Researcher: The target is a bacterial transaldolase, possibly just one domain of it. The site is a patch of helices and loops, rich in charged side chains, and the binder is an antibody Fv.

The target sequence is: MKFFIDTANIEQIKEAKDLGILAGVTTNPSLVAKEGVDFHDRLREITSVVTEDSVSAEVIALDAEGMIKEGKELAAIAPNITVKVPMTTEA

The starting antibody is: VH: EVQLVESGGGLVQPGGSLRLSCATSGYTFTDYIIHWMRQAPGKGLEWVAGINSKTGKKSHNQRFMDRFTISVDKSTSTAYMQMNSLRAEDTAVYYCARNFFGGPPIESSGFDVWGQGTLVTVSS VL: DIQMTQSPSSLSASVGDRVTITCRASQDVVYRLNWYQQKPGKAPKLLIYYADYLESGVPSRFSGSGSGTDYTLTISSLQPEDFATYYCQQKWDYPYTFGQGTKVEIK

In silico complex, binder last:
Amino acid sequence: MKFFIDTANIEQIKEAKDLGILAGVTTNPSLVAKEGVDFHDRLREITSVVTEDSVSAEVIALDAEGMIKEGKELAAIAPNITVKVPMTTEA
Amino acid sequence: EVQLVESGGGLVQPGGSLRLSCATSGYTFTDYIIHWMRQAPGKGLEWVAGINSKTGKKSHNQRFMDRFTISVDKSTSTAYMQMNSLRAEDTAVYYCARNFFGGPPIESSGFDVWGQGTLVTVSS
Amino acid sequence: DIQMTQSPSSLSASVGDRVTITCRASQDVVYRLNWYQQKPGKAPKLLIYYADYLESGVPSRFSGSGSGTDYTLTISSLQPEDFATYYCQQKWDYPYTFGQGTKVEIK
Repeated sequence: MKFFIDTANIEQIKEAKDLGILAGVTTNPSLVAKEGVDFHDRLREITSVVTEDSVSAEVIALDAEGMIKEGKELAAIAPNITVKVPMTTEA
Repeated sequence: EVQLVESGGGLVQPGGSLRLSCATSGYTFTDYIIHWMRQAPGKGLEWVAGINSKTGKKSHNQRFMDRFTISVDKSTSTAYMQMNSLRAEDTAVYYCARNFFGGPPIESSGFDVWGQGTLVTVSS
Repeated sequence: DIQMTQSPSSLSASVGDRVTITCRASQDVVYRLNWYQQKPGKAPKLLIYYADYLESGVPSRFSGSGSGTDYTLTISSLQPEDFATYYCQQKWDYPYTFGQGTKVEIK
């Protein structure tokens, strides 16, 4: 049985991969900030370890143009990235 | 007010060493990466290295990593660059600049505040 | 290394002119492109970050545009204080690199 893990901690990701239980990784800028690292740099690190399984990354820009540009950046880091766009509200 | 102030530049002979300091104030030191750039007289800008002020994680331009090492002291909010085995071509103004790392890609892009620079002259 | 090539290397212009400076990267830098202004004897000053975001306190006559490998800095109406050297800088991949600079001089 394999799991998605919600983290930005590279050692946790490596451990889960080594145990053979990793189905994918989900992360976001807030989780990466807790690690004290740059989001772009950490996402490159994660995708260098997790090359075949899904890596979901969330954008947090507050306007549509910013979300689109951030999404394009994150998708360009590696082919296995899925970009998640939060819905901020509104009807 | 946010300030970065470089010091420690000067005249040195080839093969000599200098230690540059980047004293910071007016902001939360551990929210930023400190980058070092240099600019030879009449030339463009060159990125030398960067260090995460919170974790101490370093990134180096390979051109310099055997001779230049960087560090931070969180208790004094100061970054350092130790330059060894200096050569004439290392003559330049050296700048430090801050770069936010705790937010989304847009907010982390620019080097928003630079010091005034410190001149290193390596004369043969 | 990602090479950043600016065009032109220098230009002469009059106050009020529209000035366009281009920056070409040797590979896609995906909006991780900043612009700096530097006056003689001074440190660089951030103007534009993430391709087209205006830094706080920078006049609105400065704007950035572009994507992929091609980015542009525009000054819509050149002012006397805008005579300086301008640098683009990519932050896509290490080592971070700057363009060679574009010197804007008074005609």

Modeller: Every structure and every effect on binding here is computed, not measured. Numbering is sequential along each chain, not by an antibody scheme, and residues without a chain label belong to the target.

Researcher: What happens with light-chain V30Y and R32K? The valine rests against target Glu73 and Ala76, while the arginine touches His40 and forms a salt bridge with Glu73.

Modeller: The pair is predicted to be harmful, so the starting design remains the baseline. No reliable binding arrangement emerges, leaving no contacts to explain why.

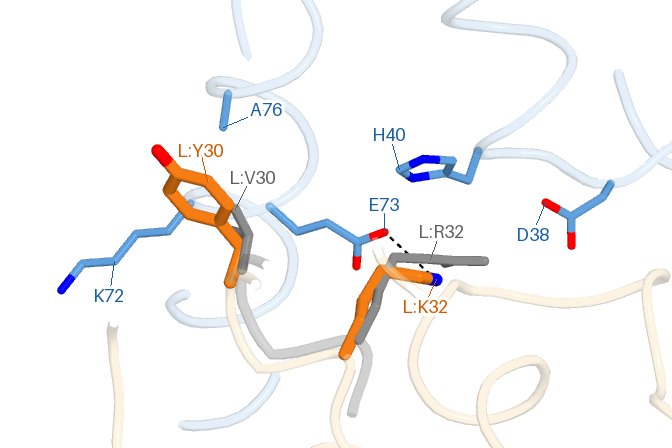
Light-chain V30Y and R32K near target His40, Glu73 and Ala76, with old side chains gray, new ones orange and target residues blue. These views use one predicted model apiece and draw its polar contacts as dashes; some don't hold up in repeat predictions, and the text doesn't count them.

Researcher: And heavy-chain T55K with light-chain D93E? The threonine lies against target Gly36, and the aspartate grazes Arg44.

Modeller: These are predicted to be helpful, and both enter the baseline. The lysine still meets Gly36, and the glutamate has no lasting partner, so the contacts don't explain the gain.

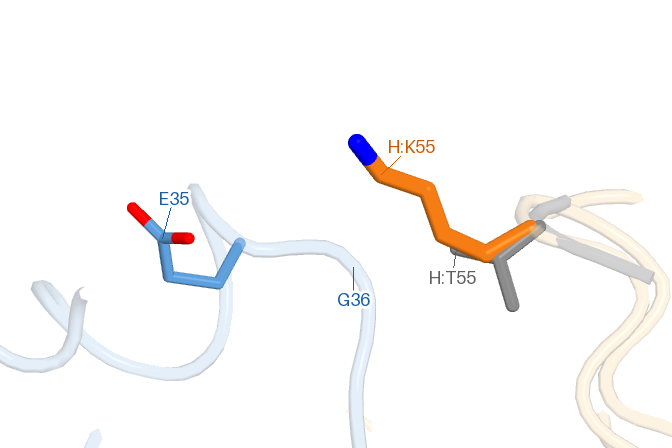
Heavy-chain T55K beside target Glu35 and Gly36.

Researcher: Heavy-chain Ile33 brushes target Asp38, and heavy-chain Pro104 sits against Ile60. What about I33A with P104Y?

Modeller: That mutant is predicted to be harmful. The tyrosine still reaches Ile60 and salt bridges form elsewhere, but heavy-chain Ile106 loses its backbone hydrogen bond to Glu70. Proline may help shape CDR-H3, though the alanine could also be responsible.

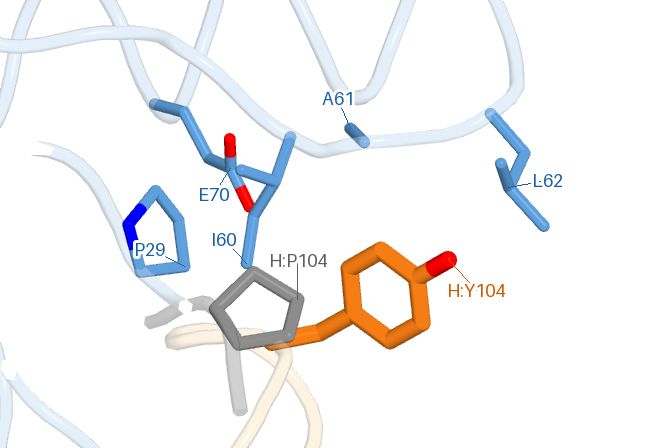
Heavy-chain P104Y near target Ile60, Leu62 and Glu70.

Researcher: How about heavy-chain F101R with light-chain Y50E? The phenylalanine covers target Gly36, Val37 and Asp38; the tyrosine touches Lys69 and hydrogen-bonds to Glu73.

Modeller: They are predicted to be very harmful, and the antibody can't be placed with confidence. Two aromatic surfaces become charges, and the new glutamate may repel Glu73.

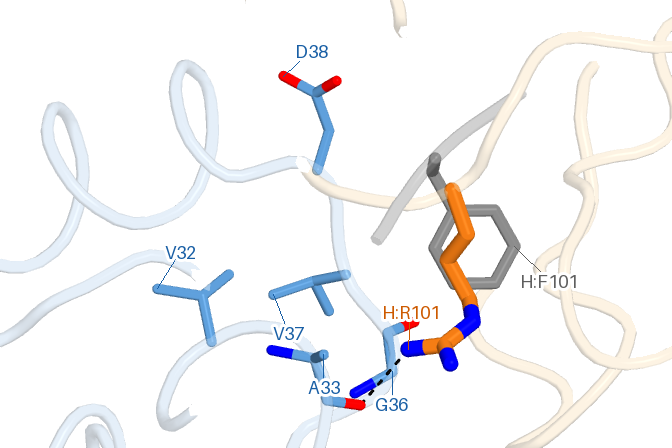
Heavy-chain F101R beside target Gly36, Val37 and Asp38.

Researcher: Heavy-chain Asn52, in CDR-H2, hydrogen-bonds to the backbone of target Gly36. What does N52D do?

Modeller: It is predicted to be harmful. Aspartate only skims Gly36, although heavy-chain Lys55 gains a salt bridge to Glu35. The backbone probably needs a hydrogen-bond donor, which a carboxylate can't supply.

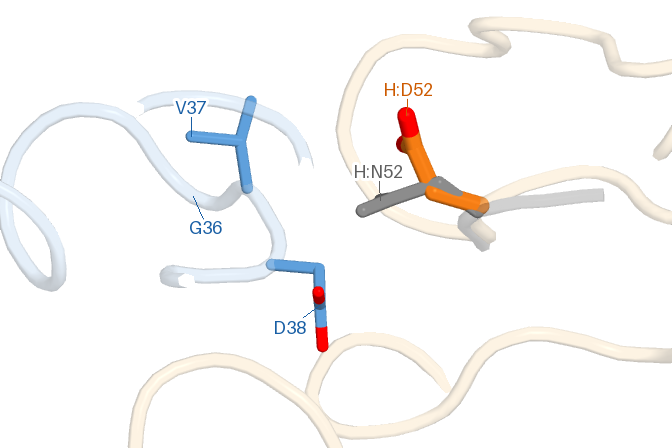
Heavy-chain N52D beside target Gly36, Val37 and Asp38.

Researcher: Consider heavy-chain P105G with light-chain Y94G. The proline nestles against target Phe39, Glu70 and Glu73, and the tyrosine hydrogen-bonds to Asp41.

Modeller: The prediction is that they are strongly harmful, with no dependable model of the complex. Glycine removes both contact surfaces and probably loosens both loops.

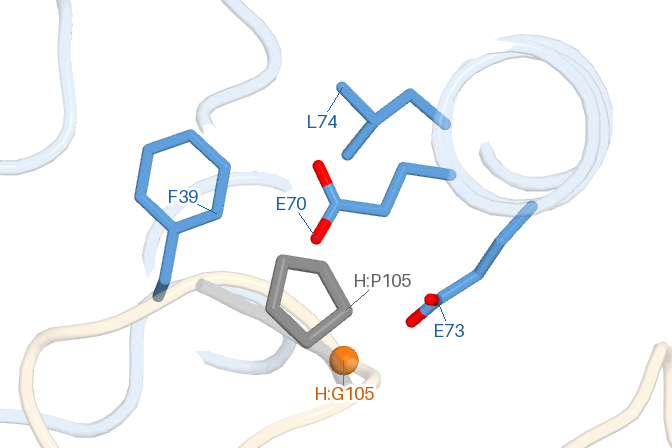
Heavy-chain P105G near target Phe39, Glu70 and Glu73.

Researcher: What of light-chain D52N and Y96E? The aspartate pairs with target Lys69 but lies near the like-charged Glu65; the tyrosine just reaches Asp41.

Modeller: Together they are predicted to be very harmful, and the antibody's placement is uncertain. Losing a salt bridge could matter, as could putting an acid beside Asp41.

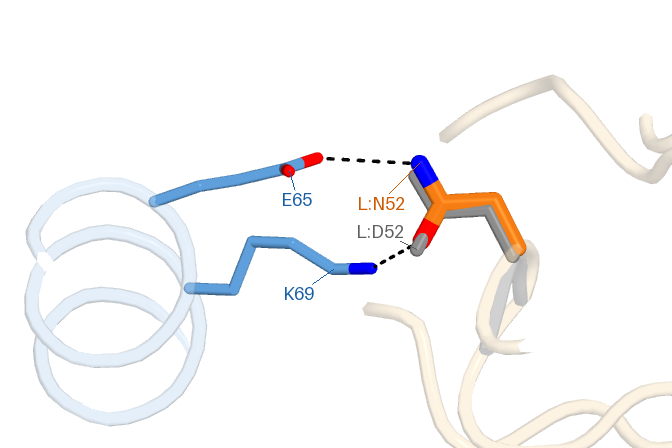
Light-chain D52N with target Glu65 and Lys69.

Researcher: And heavy-chain F101M with light-chain Y53F? The phenylalanine spans target Gly36 to Asp38, and the tyrosine leans on Lys69.

Modeller: This combination is predicted to be harmful. Methionine retains only Asp38, and the new light-chain ring hardly meets Lys69. A flat ring may cover the target loop better than a flexible chain does, but the two effects aren't separated.

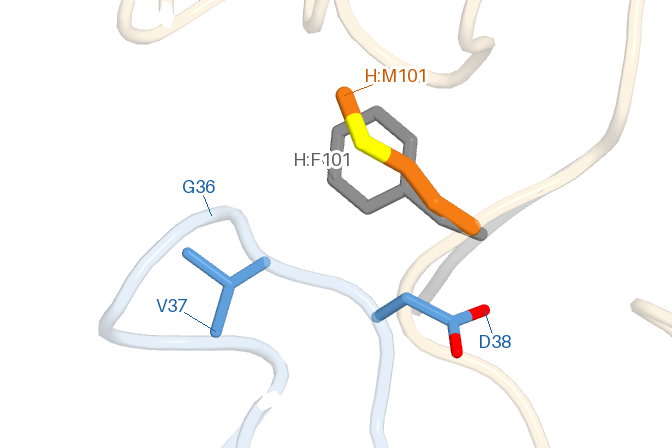
Heavy-chain F101M beside target Gly36, Val37 and Asp38.

Researcher: Return to heavy-chain Asn52 and its hydrogen bond to target Gly36. What does N52S do?

Modeller: It is predicted to be very helpful and joins the baseline. Serine keeps that bond while its neighbours shift. Heavy-chain Lys55 trades Gly36 for a salt bridge with Glu35, heavy-chain Lys57 reaches Val37, and heavy-chain Phe101 trades Asp38 for Ala33. The Glu35 bridge also appears with aspartate, so it can't be the whole explanation. A smaller, neutral donor probably lets the loops fit together better.

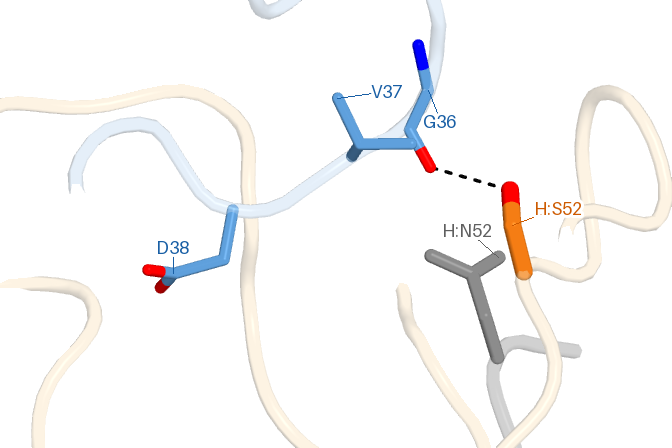
Heavy-chain N52S beside target Gly36, Val37 and Asp38.

Researcher: What about heavy-chain K57T with light-chain Y50R? The lysine touches target Val37 and pairs with Glu45; the tyrosine lies across Lys69, Glu70 and Glu73.

Modeller: They are predicted to be severely harmful. Arginine forms a salt bridge with Glu73, but threonine lacks the one to Glu45, and CDR-H3 loses contacts with Gly66 and Glu70. A new charge pair may be poor compensation for the ring's packing.

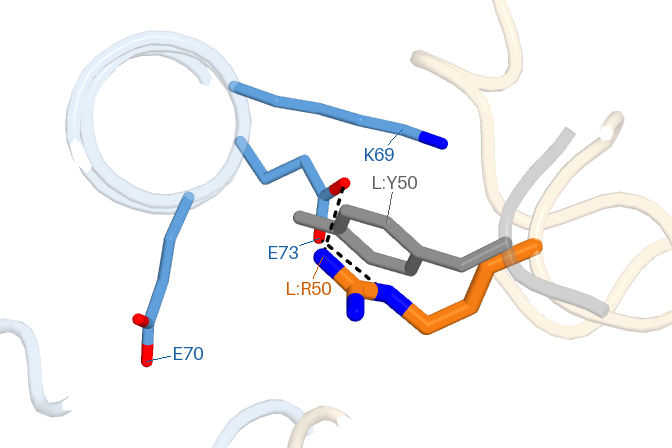
Light-chain Y50R near target Lys69, Glu70 and Glu73.

Researcher: Take light-chain D52Q and W92R. The aspartate pairs with target Lys69, while the tryptophan contacts His40, Arg44, Glu73, Ala76 and Ile77.

Modeller: The pair is predicted to be harmful. Glutamine hydrogen-bonds to Glu65 and Lys69, but arginine gives up most of the tryptophan's packing and sits near the positive Arg44. That broad surface across two helices seems better suited to a large aromatic ring.

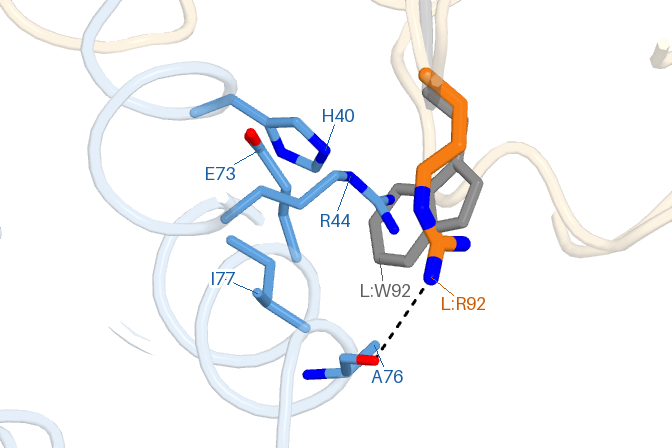
Light-chain W92R among target His40, Arg44, Ala76 and Ile77.

Researcher: Light-chain Tyr50 and Tyr96 hydrogen-bond to target Glu73 and Asp41, respectively. How do Y50K and Y96L fare?

Modeller: They are predicted to be very harmful. Lysine pairs with Glu73, leucine finds no stable contact, and light-chain Trp92 loses its backbone hydrogen bond to His40. Again a positive charge seems an inadequate substitute for light-chain Tyr50, though the lost Asp41 bond may contribute.

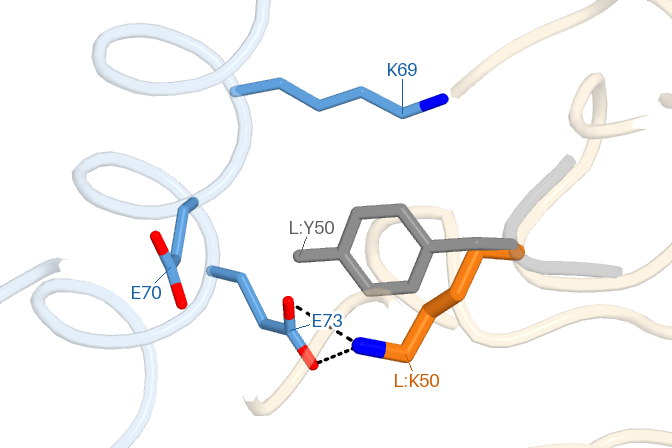
Light-chain Y50K near target Lys69, Glu70 and Glu73.

Researcher: And heavy-chain K55M with I106K? The lysine pairs with target Glu35; the isoleucine rests on Gly66 and Glu70, with a backbone hydrogen bond to the latter.

Modeller: This mutant is predicted to be strongly harmful. Methionine touches Glu35 without a salt bridge, and the new lysine holds on to nothing. Either the lost charge pair or the lost CDR-H3 packing could account for it.

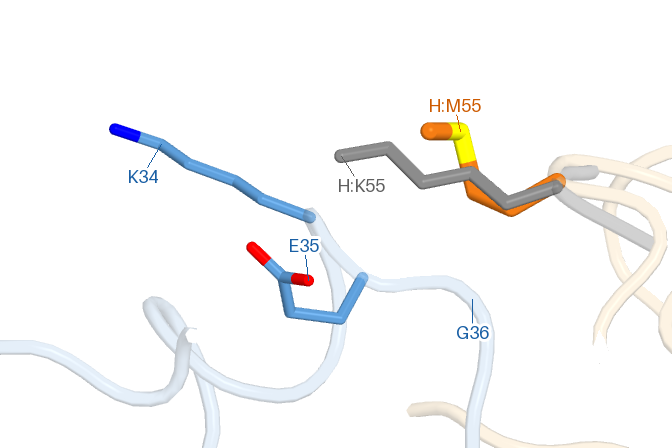
Heavy-chain K55M beside target Lys34, Glu35 and Gly36.

Researcher: What about heavy-chain K57R with light-chain R32H? The lysine meets target Val37 and Glu45, and the arginine now bridges Asp38 and Glu73.

Modeller: Those substitutions are predicted to be very harmful, with no trustworthy complex to inspect. Histidine is shorter and mostly neutral, so it probably serves those two acids poorly.

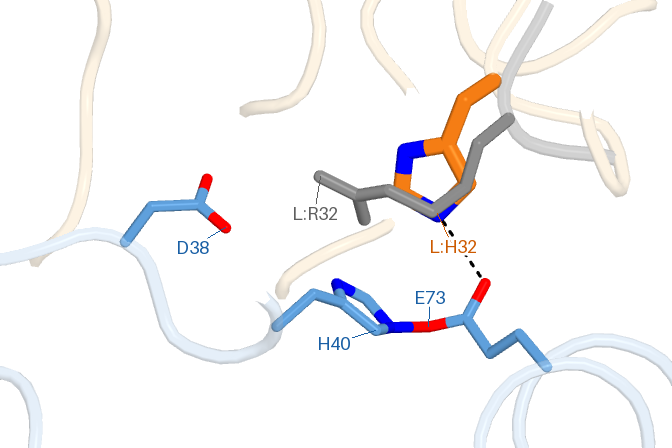
Light-chain R32H near target Asp38, His40 and Glu73.

Researcher: Light-chain Tyr53 now only brushes target Asp63, Gly66 and Lys69, while light-chain Tyr96 hydrogen-bonds to Asp41. What do Y53F and Y96R do?

Modeller: They are predicted to be harmless but bring no gain, so the baseline stays. Phenylalanine grazes Lys69, and arginine forms a salt bridge with Asp41, plausibly replacing one polar interaction with another.

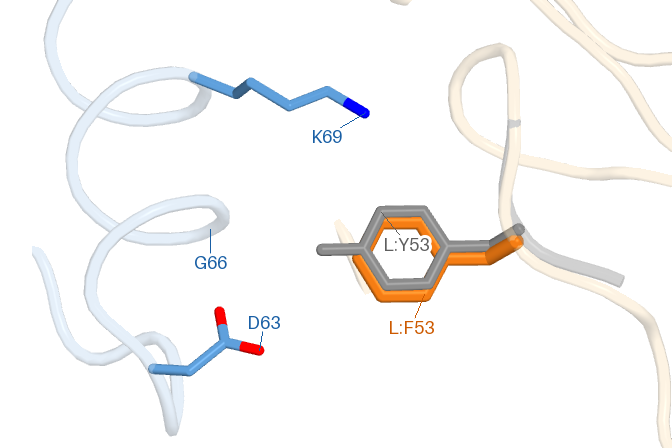
Light-chain Y53F near target Asp63, Gly66 and Lys69.

Researcher: And light-chain R32K alone, where the arginine touches target His40 and bridges Asp38 and Glu73?

Modeller: It is predicted to be harmless, about level with the baseline, and isn't carried forward. Lysine loses Asp38 but keeps His40 and the Glu73 salt bridge, which may be enough. That points to light-chain V30Y as the problem in the first mutant, although the baseline has since changed.

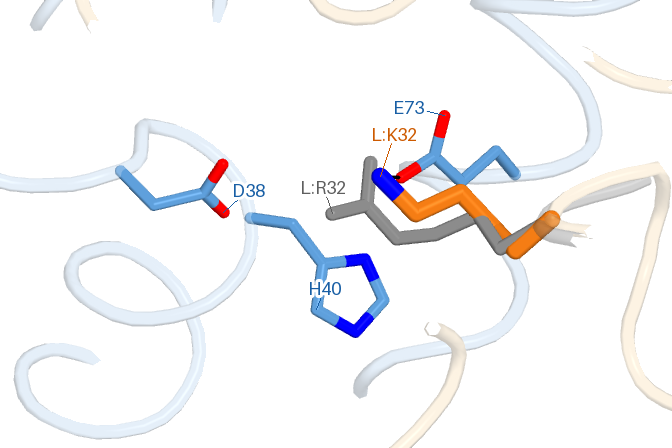
Light-chain R32K near target Asp38, His40 and Glu73.

Researcher: What about heavy-chain K57E with P105N? The lysine touches target Val37 and pairs with Glu45; the proline lies against Phe39, Glu70 and Glu73.

Modeller: The pair is predicted to be helpful, and both enter the baseline. Glutamate keeps Val37 and pairs with Arg42, despite lying near Glu35. Asparagine keeps Phe39 and hydrogen-bonds to Glu70 and Glu73. Heavy-chain Ile33 and Glu107 gain packing, while heavy-chain Ile106 loses its backbone hydrogen bond. The new interactions probably outweigh that loss, but neither substitution can take sole credit.

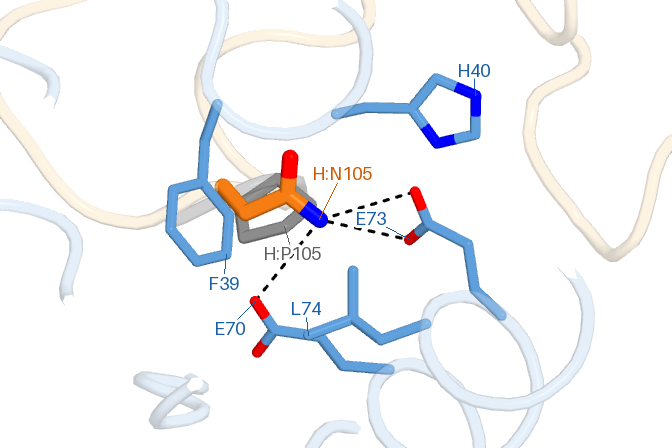
Heavy-chain P105N near target Phe39, Glu70 and Glu73.

Researcher: Which design is best overall?

Modeller: The one carrying heavy-chain N52S, T55K, K57E and P105N with light-chain D93E. It is predicted to be far better than the start, with a confidently modelled interface.

Its sequence is: VH: EVQLVESGGGLVQPGGSLRLSCATSGYTFTDYIIHWMRQAPGKGLEWVAGISSKKGEKSHNQRFMDRFTISVDKSTSTAYMQMNSLRAEDTAVYYCARNFFGGPNIESSGFDVWGQGTLVTVSS VL: DIQMTQSPSSLSASVGDRVTITCRASQDVVYRLNWYQQKPGKAPKLLIYYADYLESGVPSRFSGSGSGTDYTLTISSLQPEDFATYYCQQKWEYPYTFGQGTKVEIK

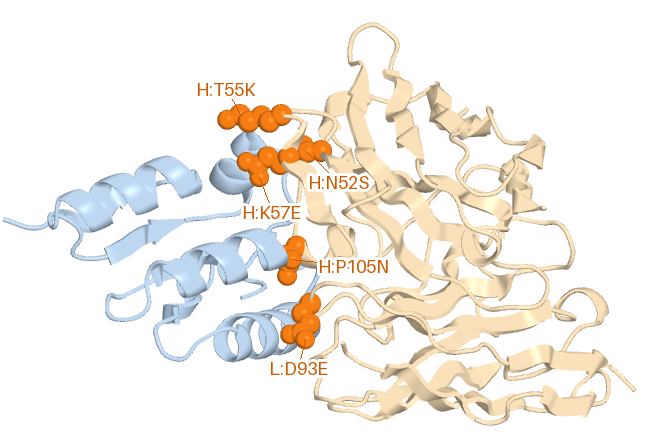
The whole final complex, with the target pale blue, the antibody pale orange and side chains that differ from the start as orange spheres.

Researcher: So what does this target want from a binder?

Modeller: Around the target's Gly36 loop, the predictions favor a small neutral donor at heavy-chain position 52, the clearest single lesson. From paired substitutions, they also favor heavy-chain Phe101 covering that loop, heavy-chain Lys55 facing Glu35 and heavy-chain Glu57 facing Arg42.

Along the helices, they favor aromatic light-chain Tyr50 and Trp92, with heavy-chain Pro104 and Ile106 for packing and heavy-chain Asn105 donating hydrogen bonds to Glu70 and Glu73. Light-chain position 32 suits arginine or lysine facing Glu73, and light-chain position 96 suits tyrosine or arginine facing Asp41.

They disfavor trading the main packing residues for charges, placing acids against Asp41, Glu73 or the Gly36 backbone, and cutting contact residues down to glycine. Even on this highly charged surface, a new salt bridge seems unlikely to repay lost packing.